# Designing a nanobody against an anti-anti-sigma factor

The target was an anti-anti-sigma factor from Azoarcus.

Target sequence: MSHPADTDQPDAEDRLRVALTGDVDIYAAETLKAQLLDQLLRTRVLELDLAEVSLIDTAGMQILVLLKRTAEREGRELRLSQHSATAAEAIQFLGLGPFFGDPLPIQPQWT

Starting nanobody, numbered sequentially along the chain: QVQLQESGGGLVQAGGSLRLSCAASGNPDGIRDMGWYRQAPGKEREFVAAILGRNLSIYADSVKGRFTISRDNAKNTVYLQMNSLKPEDTAVYYCASLGQLYWGQGTQVTVSS

Computed backbone of the complex, before any changes:
Amino acid sequence: MSHPADTDQPDAEDRLRVALTGDVDIYAAETLKAQLLDQLLRTRVLELDLAEVSLIDTAGMQILVLLKRTAEREGRELRLSQHSATAAEAIQFLGLGPFFGDPLPIQPQWT
Amino acid sequence: QVQLQESGGGLVQAGGSLRLSCAASGNPDGIRDMGWYRQAPGKEREFVAAILGRNLSIYADSVKGRFTISRDNAKNTVYLQMNSLKPEDTAVYYCASLGQLYWGQGTQVTVSS
């Protein structure tokens, strides 16, 4: 994994937001892991927009867990946002809502 | 010996569209995990979009909703459809086999205001 190599990356306002569209699954897992870890280490905050995620399997979830643990270890922040119903349900089914700590859109209306 | 050849760049007015192509040859994995990056004058190369595995696409926020990455396995070619172009999209666009083993030569996109 590459370290951030450029000193102009650590300044305030270093936020990188990327959108994931489609299946976060075993078939993409190896390359996705490398790409997202690289992006995470180049920014203070990495935000993943999950609005168009159609599926997260076990391999995909393991990558998100790894990213969260790596962010905490490296003093960076991972945020998940805009969860599709499918993404939110996967996180809730596995009991990982508190682990990630991001608001989930499947909460009861108005709560 | 992966060879990546980009095409489709050019000059376009703001609000216009272009489709970039990246023809790949010599890649043992074909075009399974491919990406597009861009570099504007005086700036660092930045991530634009990637297509991974079966159907996962990843987009930088600045292009989401305007750009679409796709591939045609029969032609061994990856595309970047760029709509609603803005002057800040002006850059040299590079196709990459992810893992950063190989870059294409780049194709210039210039969006006039």
């Amino acid at each position: 994994m590459s370290h951030p190599a450029d000193t102009d990356q650590p300044d305030a306002e270093d936020r990188l937001r990327v959108a994931l569209t489609g299946d976060v699954d075993i078939y993409a897992a190896e390359t996705l892991k490398a790409q997202l870890l690289d992006q995470l280490l180049r920014t203070r905050v990495l935000e993943l927009d999950l609005a168009e995620v159609s599926l997260i399997d076990t391999a995909g979830m393991q990558i998100l867990v790894l990213l969260k643990r790596t962010a905490e270890r490296e003093g960076r922040e991972l945020r998940l946002s805009q969860h599709s119903a499918t993404a939110a349900e996967a996180i809730q089914f596995l009991g990982l809502g508190p682990f990630f700590g991001d608001p989930l859109p499947i909460q009861p209306q108005w709560t | 010996q992966v060879q990546l050849q980009e095409s489709g760049g050019g000059l376009v007015q703001a609000g216009g569209s272009l489709r970039l192509s990246c023809a790949a040859s010599g890649n043992p994995d074909g075009i399974r995990d491919m990406g597009w990056y861009r570099q504007a004058p005086g700036k660092e190369r930045e991530f634009v979009a990637a297509i991974l595995g079966r159907n996962l696409s990843i987009y930088a926020d600045s292009v989401k909703g305007r750009f679409t990455i796709s591939r045609d396995n029969a032609k061994n070619t990856v595309y970047l459809q760029m709509n609603s172009l803005k002057p800040e999209d002006t850059a040299v666009y590079y196709c990459a086999s992810l893992g950063q083993l190989y870059w294409g030569q780049g194709t210039q996109v210039t969006v006039s205001s």

Every structure and binding outcome here came from computation, and none was measured.

## CDR2 and its neighbours

We began in the nanobody's CDR2, changing serine 57 to threonine, a replacement expected to reduce affinity. Ser57 had made a backbone-to-backbone hydrogen bond with the target's Thr21. Threonine could make that bond too, yet the variant had no reliable predicted pose, so the contacts left the result unexplained.

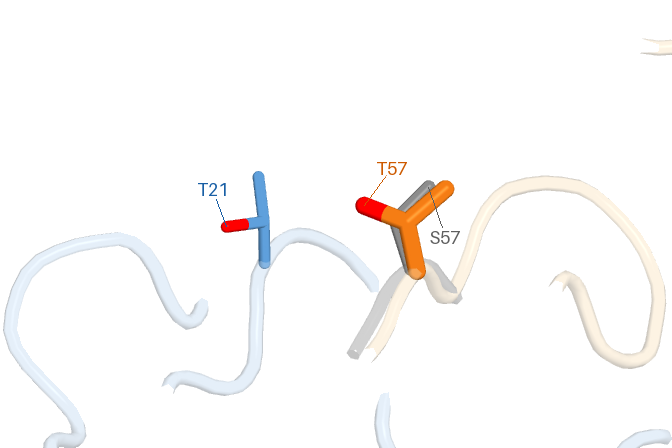
Serine 57 to threonine beside the target's Thr21, with the old side chain gray, the new one orange and target residues blue. In every panel, a dashed line is a polar contact in that particular model; the text goes by what most predictions agree on, which may be fewer bonds.

Next came arginine 54 to asparagine, and affinity was expected to fall. Arg54 had packed against the target's Tyr27 and hydrogen-bonded to it, while the variant could not be placed with confidence. Perhaps asparagine was too short to lie along the ring.

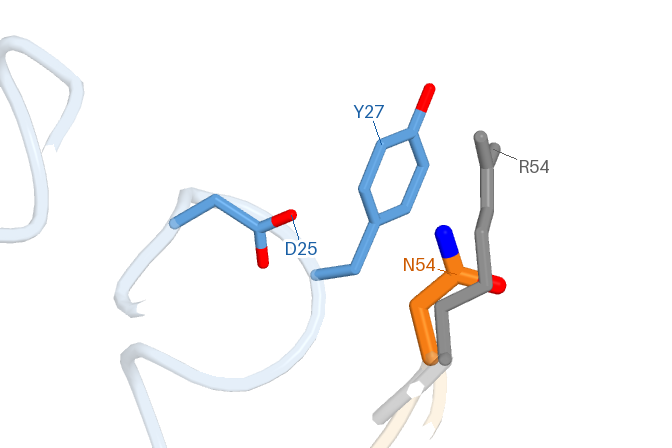
Arginine 54 to asparagine, overlaid on the parent pose, with the target's Asp25 and Tyr27.

One position back, glycine 53 to leucine was expected to reduce affinity. Gly53 had only grazed the target's Tyr27 and Ala28. No dependable pose emerged, but a side chain here may have crowded that helix or strained the loop.

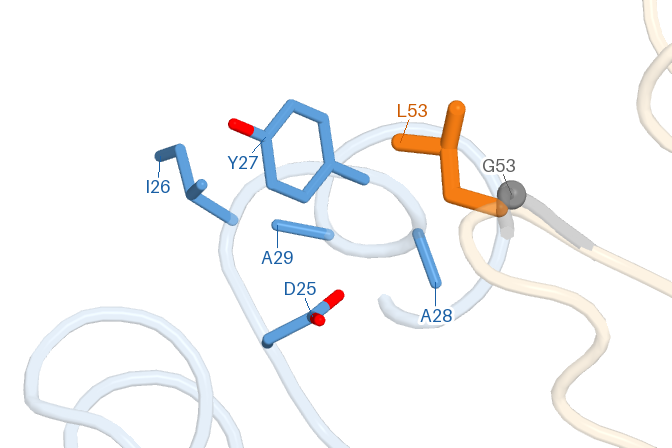
Glycine 53 to leucine, overlaid on the parent pose, with the target's Asp25 through Ala29.

The fourth trial paired arginine 54 to phenylalanine with leucine 98 to alanine, in CDR3, and the expectation was lower affinity. Phenylalanine could not repeat arginine's hydrogen bond to the target's Tyr27, and alanine offered less surface than Leu98 had laid against the target's Thr31 and Gln35. With the pose uncertain, either could have mattered.

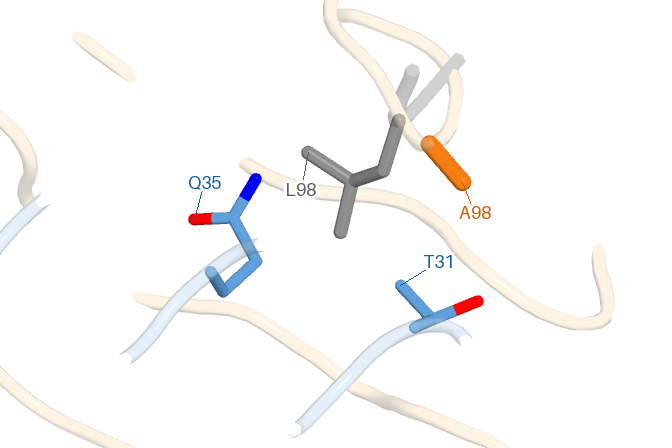
Leucine 98 to alanine, overlaid on the parent pose, with the target's Thr31 and Gln35.

Leucine 52 to phenylalanine, together with serine 57 to arginine, was expected to weaken binding. Leu52 had rested on the target's Thr31 and Leu32, where a rigid ring might fit poorly, and arginine brought bulk and charge beside the backbone bond to the target's Thr21. The new contacts could not be trusted.

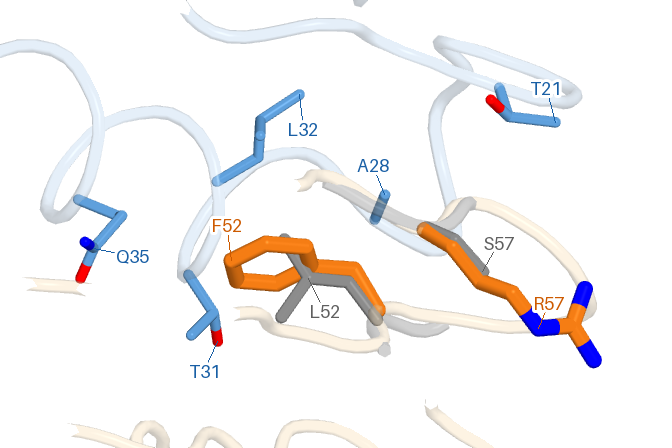
Leucine 52 to phenylalanine and serine 57 to arginine, with the target's Thr21, Ala28, Thr31, Leu32 and Gln35.

For glycine 53 to phenylalanine, the expected result was reduced affinity. As with leucine, glycine's light touch on the target's Tyr27 and Ala28 gave way to an uncertain pose. A glancing contact, it seemed, need not mean room to spare.

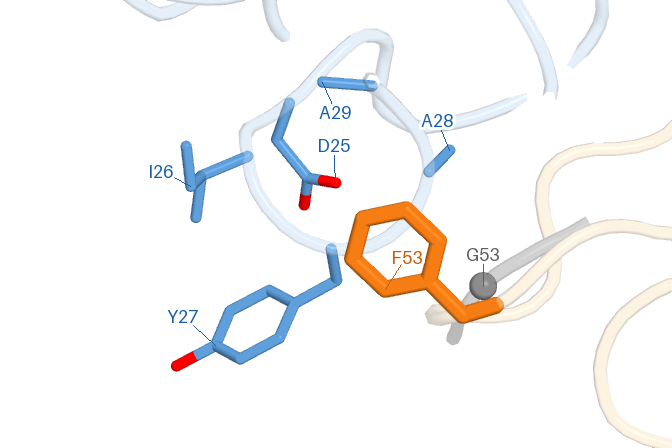
Glycine 53 to phenylalanine, overlaid on the parent pose, with the target's Asp25 through Ala29.

We then combined leucine 52 to aspartate with leucine 98 to histidine, which was expected to lower affinity. Both leucines had packed on the target's helix around Thr31. The variant had no convincing pose, and polar side chains plausibly suited this patch less well, particularly a charge beside the target's Leu32.

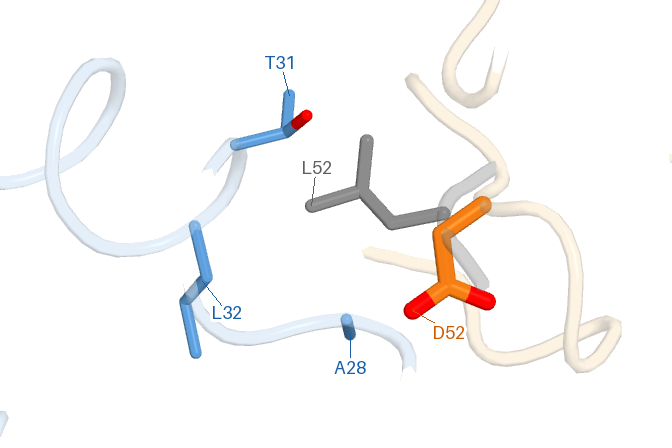
Leucine 52 to aspartate, overlaid on the parent pose, with the target's Ala28, Thr31 and Leu32.

Asparagine 55 to aspartate came with leucine 56 to methionine, and affinity was expected to drop. Asn55 had hydrogen-bonded to both backbone and side chain of the target's Asp23, while Leu56 packed on the target's Asp23, Ala28 and Leu32. Aspartate would trade a hydrogen-bond donor for a repelling charge, though the pose was unresolved and methionine might have contributed.

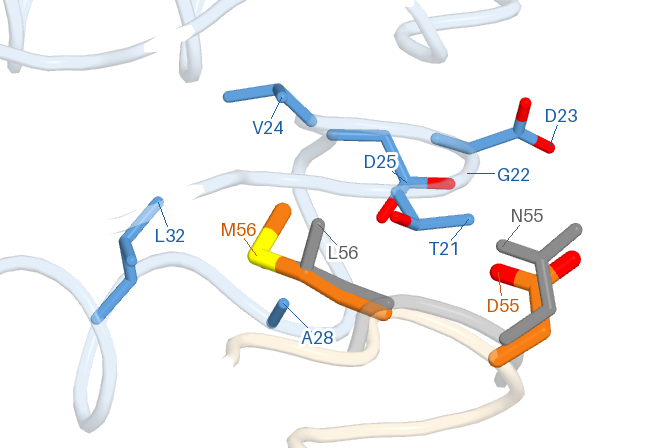
Asparagine 55 to aspartate and leucine 56 to methionine, overlaid on the parent pose, with the target's Thr21 through Asp25, Ala28 and Leu32.

Arginine 54 to aspartate was expected to reduce affinity. The contacts with the target's Tyr27 gave way to an unreliable pose. Since neutral asparagine had also fared poorly, reversing the charge was probably not the whole explanation.

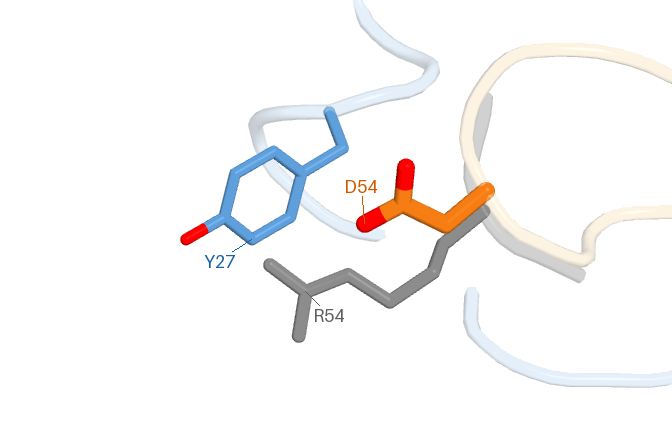
Arginine 54 to aspartate, overlaid on the parent pose, with the target's Tyr27.

## The target's strand and adjoining helix

With isoleucine 58 to valine, in CDR2, lower affinity was expected. Ile58 had packed on Val18 and Leu20 of the target's strand. The variant's placement was doubtful, but valine, one carbon smaller, may have underfilled this hydrophobic patch.

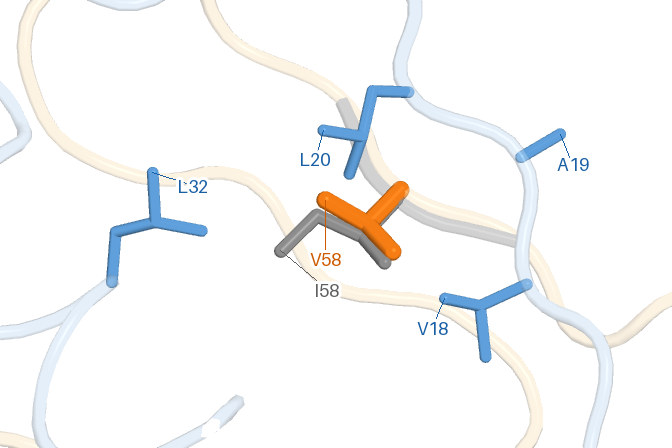
Isoleucine 58 to valine, overlaid on the parent pose, with the target's Val18, Ala19, Leu20 and Leu32.

Glycine 53 to isoleucine plus leucine 56 to phenylalanine was expected to cost affinity. Both added bulk near the target's Ala28, which the original residues had touched, and no trustworthy pose resulted. That fitted the earlier trials at position 53, without telling us about Phe56 alone. The starting design remained the parent sequence.

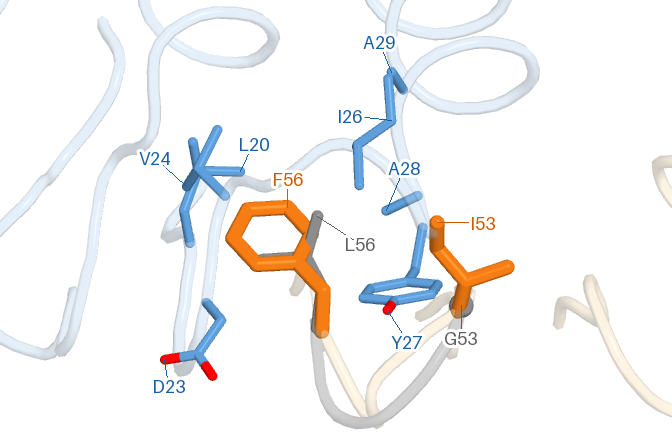
Glycine 53 to isoleucine and leucine 56 to phenylalanine, overlaid on the parent pose, with target residues including Asp23, Tyr27 and Ala28.

Now take serine 57 to threonine with isoleucine 58 to leucine. This pair was expected to enhance affinity. Thr57 kept the backbone bond to the target's Thr21, while Leu58 held the target's Val18 and Leu20 and also reached its Leu32, bridging strand and helix. Threonine alone had been unfavorable, which pointed toward leucine, although the two may have worked together. Both entered the parent sequence.

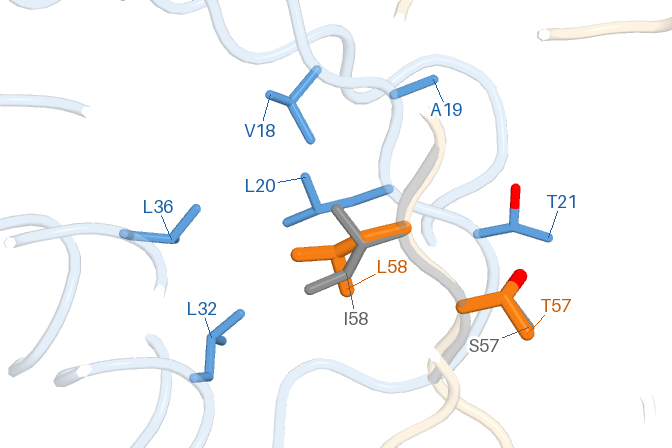
Serine 57 to threonine and isoleucine 58 to leucine, with the target's Val18 through Thr21, Leu32 and Leu36.

## The helix face around Tyr27 and Thr31

In CDR1, aspartate 33 to serine was expected to enhance affinity greatly. Both residues packed on the target's Thr31 and hydrogen-bonded to it, so the contacts did not explain the gain. Possibly a small neutral hydroxyl was easier to bury than a charged carboxylate. Ser33 was carried forward.

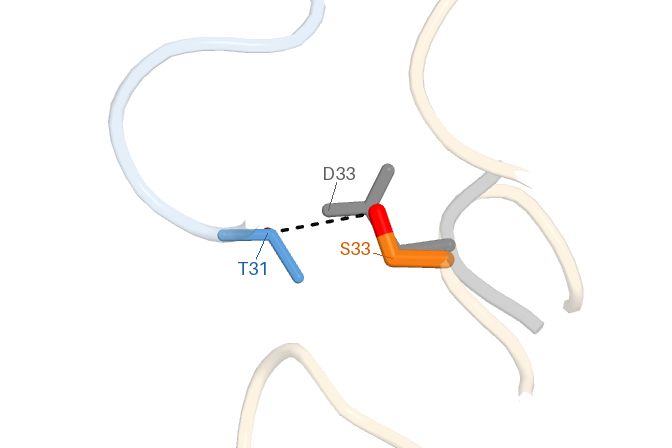
Aspartate 33 to serine, with the target's Thr31.

Back in CDR2, arginine 54 to threonine was expected to reduce affinity sharply. In this parent sequence, Arg54 packed on the target's Tyr27 without the hydrogen bond, and the variant had no credible pose. Arginine's long reach along the ring may therefore have mattered more than that bond.

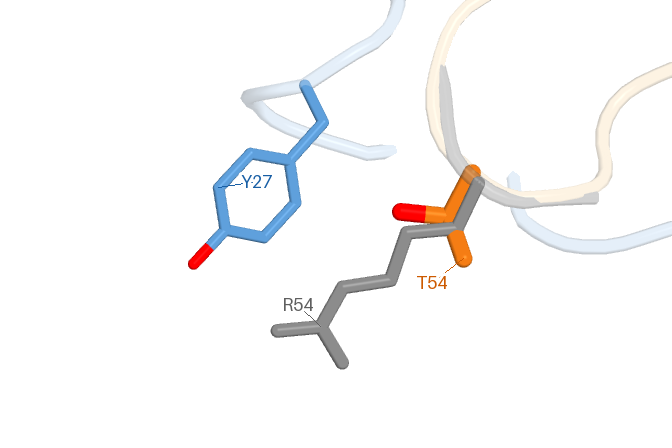
Arginine 54 to threonine, with the target's Tyr27.

For glycine 99 to aspartate, in CDR3, a large loss of affinity was expected. Old and new residues alike merely brushed the target's Thr31, leaving no explanation in the contacts. An unpaired charge or lost backbone freedom might have been responsible. Gly99 stayed.

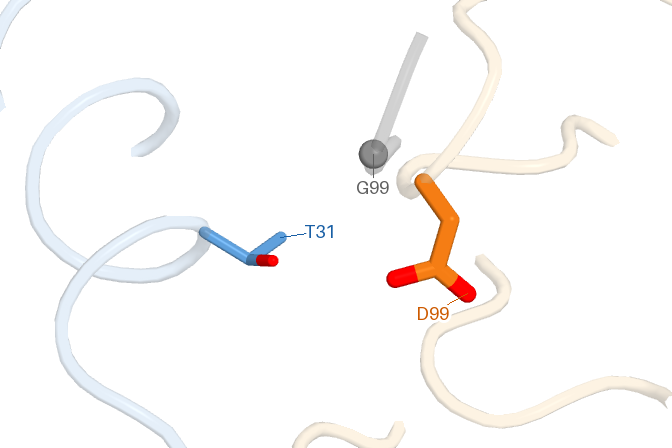
Glycine 99 to aspartate, with the target's Thr31.

In CDR2, leucine 52 to methionine was expected to enhance affinity. Met52 preserved the packing on the target's Thr31 and Leu32 and added its Ala28. A flexible, unbranched, nonpolar chain could plausibly follow the helix surface in a way that leucine, phenylalanine and aspartate could not. This replacement was kept.

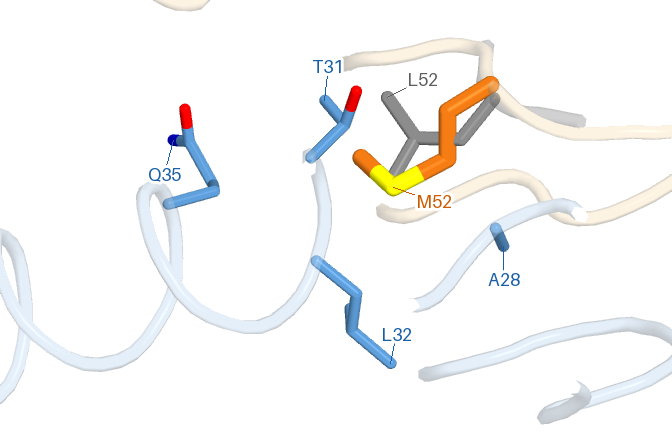
Leucine 52 to methionine, with the target's Ala28, Thr31, Leu32 and Gln35.

## The whole interface

The best design carried Ser33, Met52, Thr57 and Leu58. It had a confidently modelled interface and was expected to bind far more strongly than the starting nanobody.

Final sequence: QVQLQESGGGLVQAGGSLRLSCAASGNPDGIRSMGWYRQAPGKEREFVAAIMGRNLTLYADSVKGRFTISRDNAKNTVYLQMNSLKPEDTAVYYCASLGQLYWGQGTQVTVSS

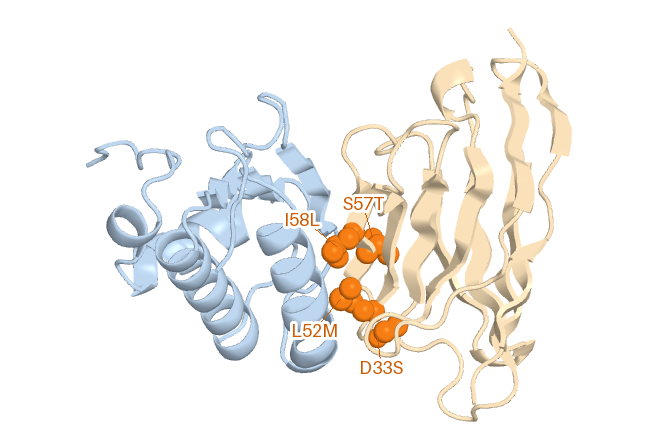
The final complex, with the target pale blue, the nanobody pale orange and the changed side chains as orange spheres.

So what did this target want? The predictions favored nonpolar packing across its helix and strand, with the nanobody's Met52, Leu56 and Leu58 converging on the target's Leu32, and Leu58 also covering its Val18 and Leu20. Beside the target's Thr31, they favored a small neutral residue at nanobody position 33, where serine only packed in the final model, and retained Leu98. They favored long Arg54 against the target's Tyr27 and kept the donor Asn55 facing its Asp23.

The nanobody's Thr57, Tyr59 and Asp61 made backbone bonds to the target's Thr21, Ala19 and Arg17, respectively. Its Asp61 and Lys64 formed salt bridges with the target's Arg17 and Glu52, and its Tyr37 hydrogen-bonded to the target's Gln35. Of these, only position 57 was varied.

In the nanobody, the predictions argued against bulk at position 53, short side chains at 54, valine at 58, and aspartate at 33 or 99. Aspartate at 52 or 55 was also suspect, though each was tried only alongside another replacement.